The target was a plastocyanin/azurin family copper-binding protein from Rhodobacterales.

Target sequence: MEPEYLMVQPGDTVKFIAADPGHNAATIAGMIPGDGRKFVGKINEEIEVILTDAGIWGIKCSPHYTMGMVMLIQVGDTPANEADLPDNLPDAARQRMLDILERRDAES

Starting nanobody sequence: QVQLVESGGGLVQAGGSLRLSCAASGFIERIYLMAWYRQAPGKEREWVAAIYAADDDTKYADSVKGRFTISRDNAKNTVYLQMNSLKPEDTAVYYCYVDGLDDYWGQGTQVTVSA

Computed backbone of the complex, before any changes:
Amino acid sequence: MEPEYLMVQPGDTVKFIAADPGHNAATIAGMIPGDGRKFVGKINEEIEVILTDAGIWGIKCSPHYTMGMVMLIQVGDTPANEADLPDNLPDAARQRMLDILERRDAES
Amino acid sequence: QVQLVESGGGLVQAGGSLRLSCAASGFIERIYLMAWYRQAPGKEREWVAAIYAADDDTKYADSVKGRFTISRDNAKNTVYLQMNSLKPEDTAVYYCYVDGLDDYWGQGTQVTVSA
């Protein structure tokens, strides 16, 4: 997924583009801030969502979740950290998110 | 503490069929998607099929399209995978998955397809 770490503000619209076949965008359980609404897009479907709740949103591609196709969206000013990652992530997804955080920190 | 329990796995010869079932041990409040994944030895767990709870739309990995059929019953919380024309490369542990308010995974059921 690209970008792997996206920063937006509350109320911004995020569009998930179906550029290649076999992918979707869905929220990861335990990675939905506050009263944010879970979404599960259909495979091959382009969706737009409004992210109103500040915090860290975890996004997966459902078919490739266990292979680590995930991204993080920072809504607002508080960066993601390792404590935001639920204990029940598939191993590849957890490792990918740790790598994303490491790359983000290296760029700052 | 809801658990998903898979059944129907086993040993079958190539060209054969199996039907997998997955049932929840309790109530799952809201379900968005139910799916099957599989993991062969030494490989990453890969997606096989999904069914969307809202409209029962189904999607399949290319490797199983036309051979496997995902379905669920009207009572909810039960999902099936009909596997036909099985091949040795279908050998794997098959995991049930429910994407609800939480992630729910089964413990897996072994499917072995002999040549």
């Amino acid at each position: 997924m690209e970008p792997e770490y996206l920063m937006v503000q509350p109320g911004d619209t995020v569009k998930f583009i179906a550029a290649d076949p076999g992918h979707n965008a869905a929220t990861i359980a335990g990675m939905i801030p506050g009263d944010g609404r879970k979404f599960v897009g259909k495979i091959n479907e382009e969706i737009e969502v409004i992210l109103t709740d500040a915090g860290i949103w975890g996004i997966k591609c459902s078919p490739h979740y266990t292979m680590g196709m995930v991204m993080l969206i920072q809504v607002g000013d508080t960066p993601a950290n390792e404590a935001d990652l639920p204990d029940n992530l598939p191993d590849a997804a957890r490792q990918r998110m740790l790598d994303i955080l490491e790359r983000r920190d290296a760029e700052s | 503490q809801v658990q998903l329990v898979e059944s129907g796995g086993g040993l079958v010869q190539a060209g054969g069929s199996l039907r997998l079932s997955c049932a929840a041990s309790g109530f799952i409040e809201r379900i968005y998607l139910m799916a099957w994944y599989r993991q062969a030895p030494g490989k990453e767990r890969e997606w096989v099929a999904a069914i969307y709870a809202a409209d029962d739309d189904t999607k399949y990995a290319d490797s199983v399209k036309g051979r496997f059929t995902i379905s669920r019953d009207n009572a909810k919380n039960t999902v099936y995978l009909q596997m036909n024309s099985l091949k040795p490369e279908d050998t794997a542990v098959y995991y049930c998955y429910v994407d609800g308010l939480d992630d729910y995974w089964g413990q897996g059921t072994q499917v072995t397809v002999s040549a």

Every structure and binding effect described here was predicted by computer rather than measured.

## Variant 1: Tyr52Glu

Tyr52Glu, in the binder's CDR2 (numbered sequentially along the chain), had a strongly negative predicted effect. The tyrosine had hydrogen-bonded to the backbone of target Gly41 and Ile43 while resting against Gly41 and Lys42. With glutamate, no reliable complex could be modelled, suggesting that a charge complementary to Lys42 could not stand in for the ring and its hydroxyl. The starting design remained the incumbent, the best design so far.

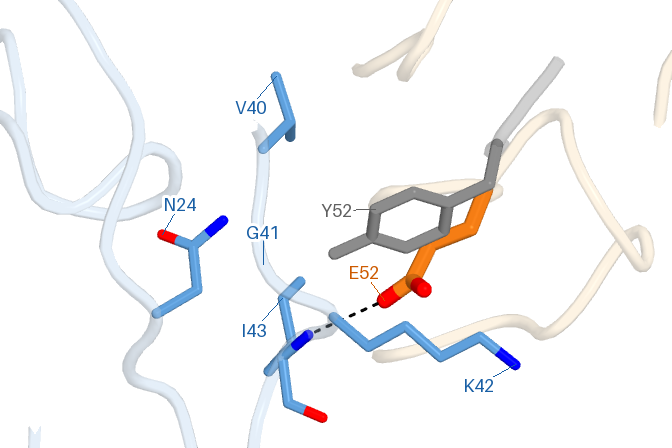
Tyr52Glu beside target Asn24 and Val40 to Ile43, with the old side chain gray, the new one orange and target residues blue. Throughout, dashed lines are the polar contacts of just the one model drawn; only those that persist from model to model count as bonds in the text.

## Variant 2: Tyr52Glu/Asp55Gln

Tyr52Glu/Asp55Gln also fell far short of the incumbent in silico. The added replacement removed the charge with which binder Asp55 had paired with target Lys42, and again no dependable pose emerged. Since Tyr52Glu alone had done similar harm, little could be learned about Gln55.

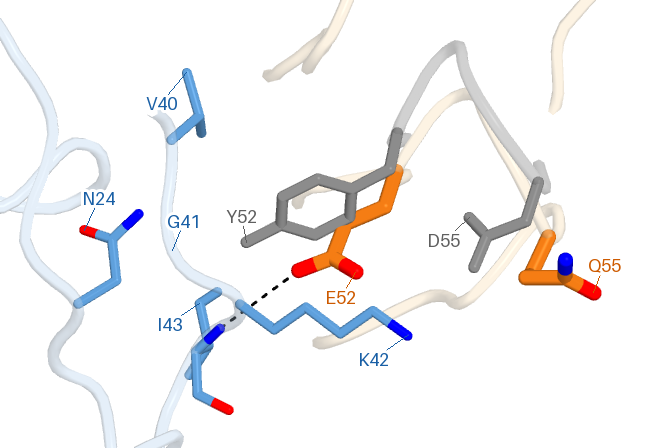
Tyr52Glu/Asp55Gln with target Asn24 and Val40 to Ile43.

## Variant 3: Tyr32Ile/Tyr52Phe

The predicted effect of Tyr32Ile/Tyr52Phe was sharply negative. Binder Tyr32, in CDR1, had lain against target Lys38 and Val40. Isoleucine removed that ring, while Phe52 kept its ring but lacked the hydrogen-bonding hydroxyl. Either loss might explain why the binder could not be placed with confidence.

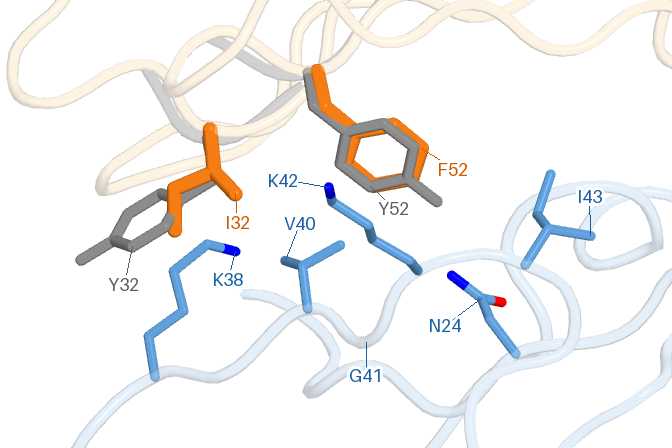
Tyr32Ile/Tyr52Phe with target Asn24, Lys38 and Val40 to Ile43.

## Variant 4: Tyr32Leu/Asp57Gly/Leu101Ile

Tyr32Leu/Asp57Gly/Leu101Ile underperformed badly in silico and gave no trustworthy pose. The binder gave up both the Tyr32 ring and the salt bridge from Asp57 to target Lys42. These seemed likelier causes than the change at Leu101, which had only grazed target Ala29, but the three were not separated.

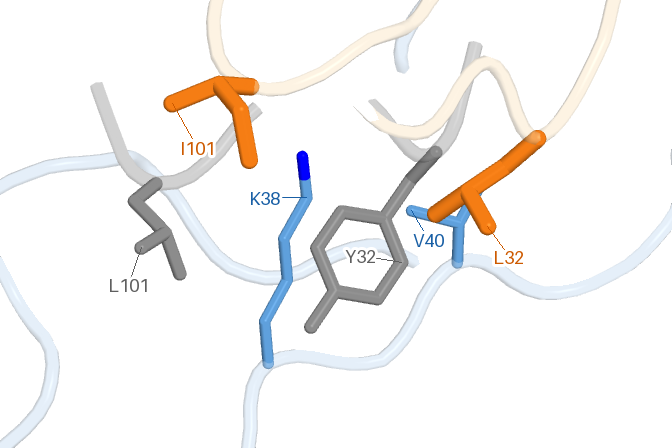
Tyr32Leu and Leu101Ile with target Lys38 and Val40.

## Variant 5: Leu33Phe/Lys59Tyr

Leu33Phe/Lys59Tyr outperformed the starting design in silico and became the incumbent. Phe33 kept leucine's contact with target Val40 and also reached Ser62. Tyr59 lay against target Lys42 and Ile43, where lysine had met only Ile43. Elsewhere, hydrogen bonds appeared from binder Tyr52 to target Asn24 and from the binder's Gly100 backbone to target Lys38. The rings plausibly covered these loops more fully, and removing a positive charge near Lys42 may have helped, though neither replacement could be credited alone.

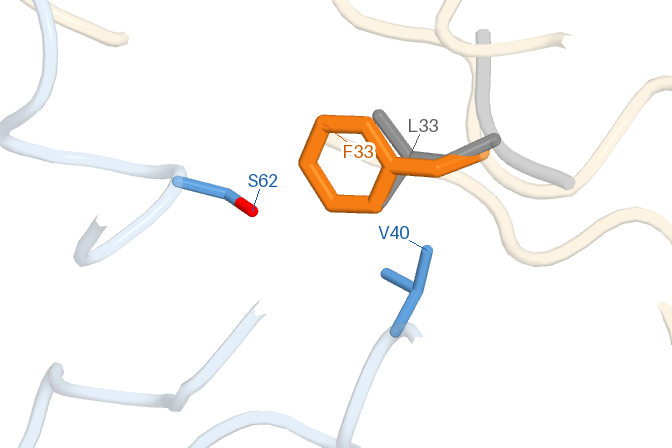
Leu33Phe with target Val40 and Ser62.

## Variant 6: Tyr32Leu/Tyr52Ile/Tyr59Lys

For Tyr32Leu/Tyr52Ile/Tyr59Lys, the predicted effect was large and negative. Between them, the three tyrosines had covered target Lys38 and Val40 to Ile43, with Tyr52 adding hydrogen bonds. No credible pose remained, probably because so much aromatic surface was withdrawn from one loop.

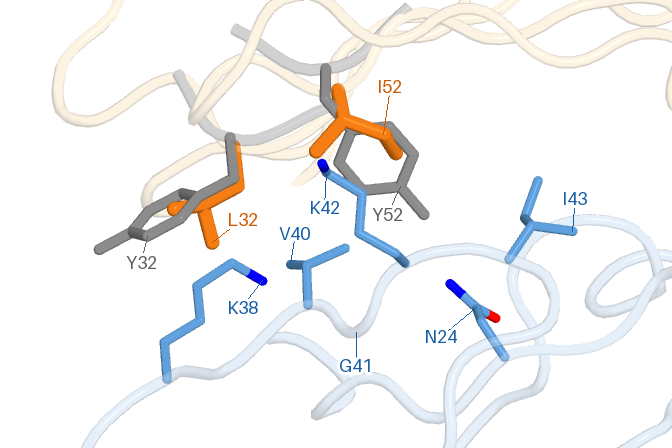
Tyr52Ile and Tyr32Leu, laid onto the earlier design's pose, with target Asn24, Lys38 and Val40 to Ile43.

## Variant 7: Asp103Glu

Asp103Glu, in CDR3, had a positive predicted effect and was carried forward. In the incumbent, the aspartate had made only a salt bridge to Lys60, on a target strand. Glutamate preserved it, settled against target Ala29, and hydrogen-bonded to the Ala29 backbone and to target Tyr65. One extra methylene apparently let the same charge reach more partners.

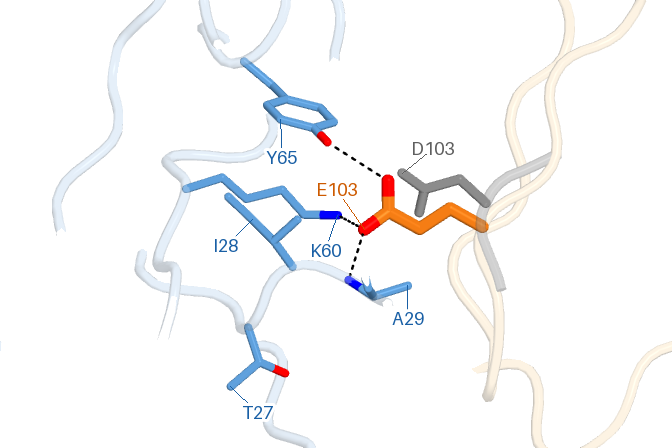
Asp103Glu with target Thr27 to Ala29, Lys60 and Tyr65.

## Variant 8: Glu29Asp/Asp57Glu

Glu29Asp/Asp57Glu was essentially neutral in silico and was not retained. Binder position 29 had no lasting contact with the target in either form, and Glu57 paired with target Lys42 as aspartate had. Here, lengthening an acid brought no new partner.

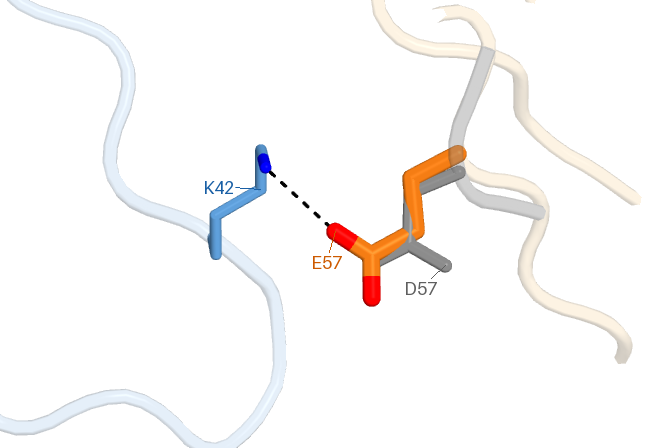
Asp57Glu with target Lys42.

## Variant 9: Tyr32Trp/Ala54Glu/Leu101Gln

Tyr32Trp/Ala54Glu/Leu101Gln outperformed the incumbent in silico, and all three replacements were kept. Trp32 leaned on target Lys38 and Val40 as tyrosine had, binder position 54 still had no steady partner, and Gln101 merely brushed target Ala29. The larger indole may have packed better, but the contacts did not explain the gain or assign it to one replacement.

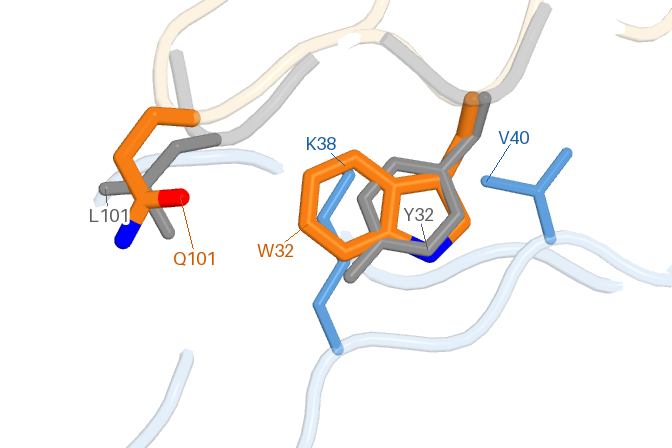
Tyr32Trp and Leu101Gln with target Lys38 and Val40.

## Variant 10: Tyr52Glu

Tyr52Glu, now made in the new incumbent, underperformed in silico. This time a pose was obtained, in which Glu52 formed a salt bridge with target Lys42 and kept the hydrogen bond to the Ile43 backbone, but lost those to Asn24 and Gly41. Binder Phe33, Glu44 and Trp47 also parted from target Val40, Met67 and Ile43, respectively. Tyrosine therefore seemed to help seat the wider interface.

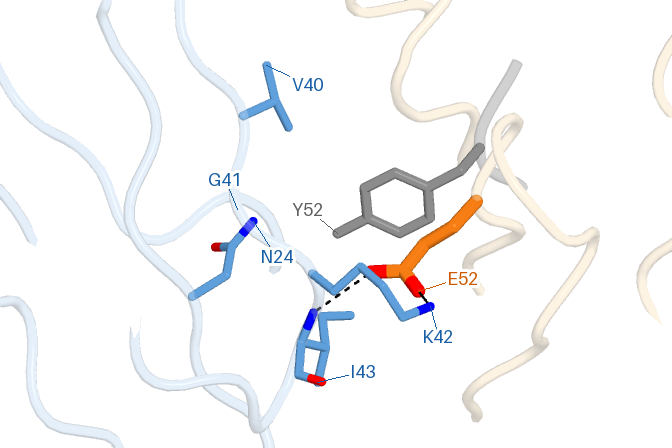
Tyr52Glu with target Asn24 and Val40 to Ile43.

## Variant 11: Tyr97Ser/Gln101Trp

A strongly negative predicted effect followed from Tyr97Ser/Gln101Trp. Binder Tyr97 had hydrogen-bonded to target Lys60, whereas the short serine made no stable contact, and Trp101 only skimmed target Ala29 and Lys38. Binder Glu103 also lost its hold on Lys60 and Ala29. Tyr97 may have organized this polar cluster, although disruption by the bulky tryptophan could not be excluded.

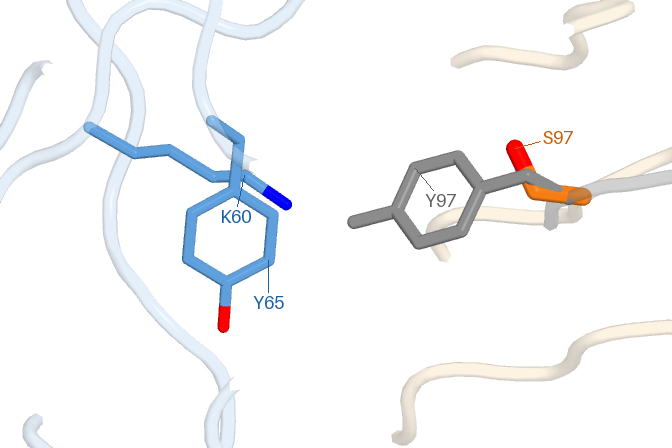
Tyr97Ser with target Lys60 and Tyr65.

## Variant 12: Asp102His/Glu103Trp

Asp102His/Glu103Trp underperformed by a wide margin in silico. Binder position 102 stayed marginal, near target Asn88. Trp103 gave up the salt bridge to target Lys60, instead lying against Tyr65, Thr66, Leu89 and Pro90 and hydrogen-bonding to the Asn88 backbone. The binder shifted, gaining some CDR1 contacts, but its Tyr37 left target Ser62 and Thr66, and its Phe33 left Val40. The new packing evidently did not repay these losses.

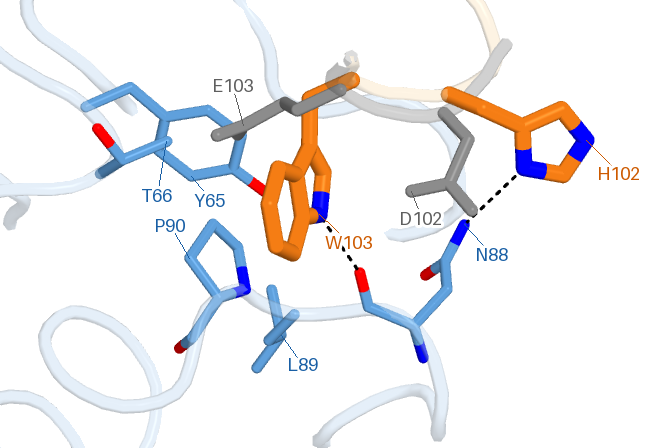
Asp102His/Glu103Trp, with the old binder laid onto the new pose, beside target Tyr65, Thr66 and Asn88 to Pro90.

## Variant 13: Asp55Glu

Asp55Glu performed on a par with the incumbent in silico and was set aside. The longer acid maintained the salt bridge to target Lys42, while binder Tyr59 lost its contact with that lysine at no evident net cost.

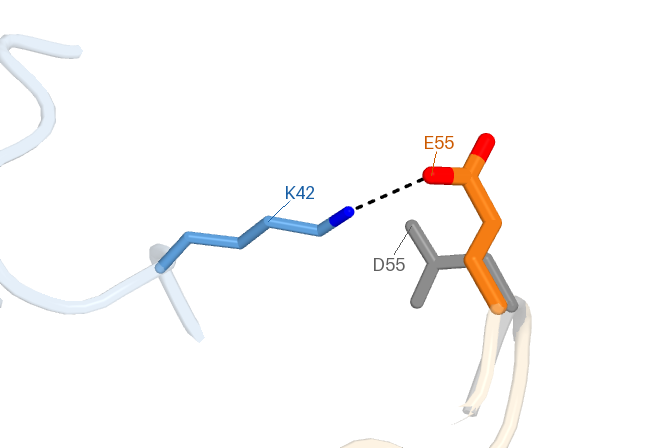
Asp55Glu with target Lys42.

## Variant 14: Asp55His

With Asp55His, the predicted effect was again negligible, and the incumbent stood. Histidine made no persistent contact, so the salt bridge to target Lys42 vanished, as did binder Tyr59's contact with it. That bridge appeared dispensable, perhaps because binder Asp57 also paired with the lysine.

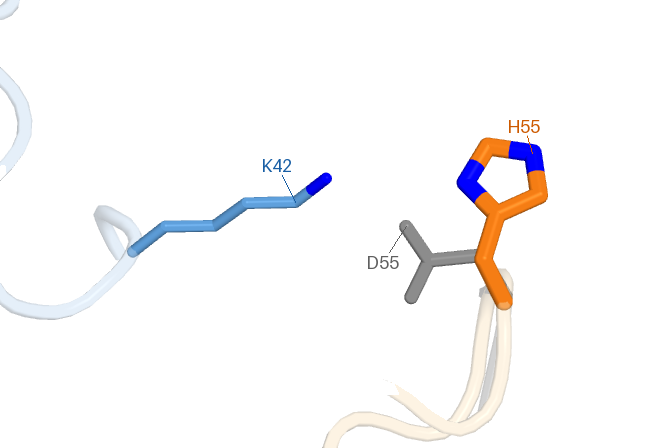
Asp55His with target Lys42.

## Variant 15: Tyr52Glu/Tyr59Leu/Gln101Ala

Tyr52Glu/Tyr59Leu/Gln101Ala greatly underperformed in silico. Glu52 again traded hydrogen bonds to target Asn24 and Gly41 for a salt bridge to Lys42, Leu59 reached only target Ile43, and Ala101 scarcely met target Lys38. The outlying contacts lost in variant 10 were lost again, although binder Phe33 gained target Pro63. The steeper decline suggested an added cost from Leu59, Ala101 or both.

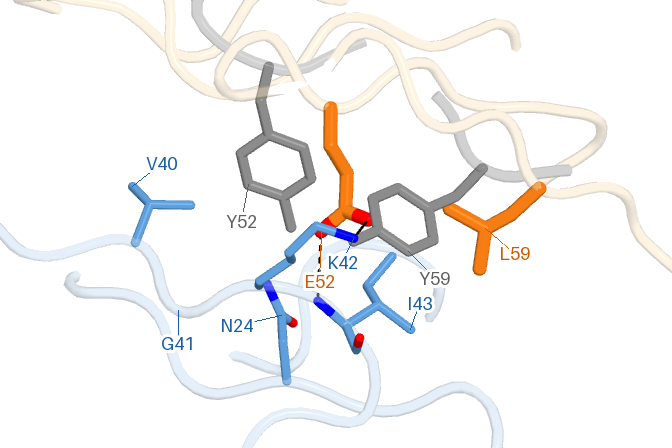
Tyr52Glu and Tyr59Leu with target Asn24 and Val40 to Ile43.

## Variant 16: Trp32Gln

The predicted effect of Trp32Gln was negative, so tryptophan stayed. Glutamine still touched target Lys38 and Val40, and the partners alone did not explain the result. A broad, rigid ring presumably covered their nonpolar portions better than a flexible amide.

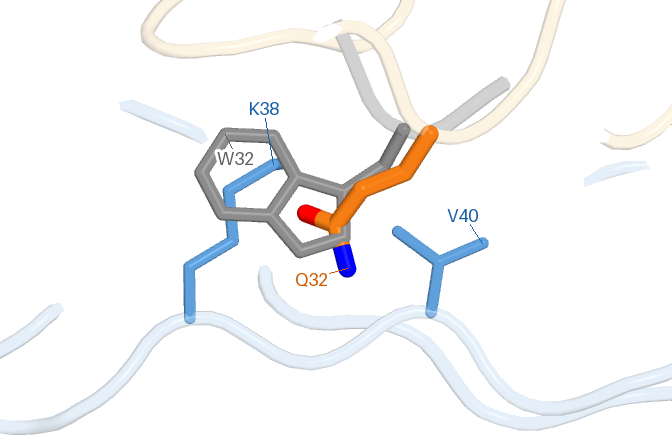
Trp32Gln with target Lys38 and Val40.

## The final design and the target's preferences

Variant 9 was the best design overall. It carried Tyr32Trp/Leu33Phe/Ala54Glu/Lys59Tyr/Leu101Gln/Asp103Glu, far outperformed the starting nanobody in silico, and had a confidently predicted interface.

Final sequence: QVQLVESGGGLVQAGGSLRLSCAASGFIERIWFMAWYRQAPGKEREWVAAIYAEDDDTYYADSVKGRFTISRDNAKNTVYLQMNSLKPEDTAVYYCYVDGQDEYWGQGTQVTVSA

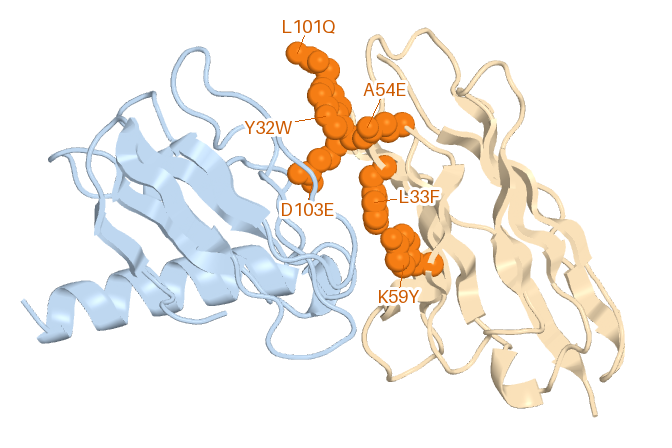
The final complex, with the target pale blue, the binder pale orange and side chains that differ from the start as orange spheres.

The predictions favored aromatic side chains along the target loop from Lys38 to Ile43. The clearest case was binder Tyr52, which combined packing with hydrogen bonds to the loop's backbone. Tryptophan was preferred to glutamine at position 32, and Phe33 and Tyr59 were favored as a pair. Around target Lys60, the models favored a polar cluster of binder Glu103, preferred to the shorter aspartate, alongside Tyr97 and Asp99. Binder framework residues Tyr37, Glu44, Arg45, Trp47 and Trp105 covered target Ile43, Ser62, Pro63 and the helical Thr66 and Met67, though they, like Asp99, were never varied.

Binder position 55 tolerated glutamate or histidine, and position 57 accepted either acid. The predictions argued against glutamate at 52, even with its new salt bridge, and against nonaromatic residues at 32. On the evidence of combined replacements, they also disfavored giving up the contacts of Tyr97 or Glu103 with target Lys60.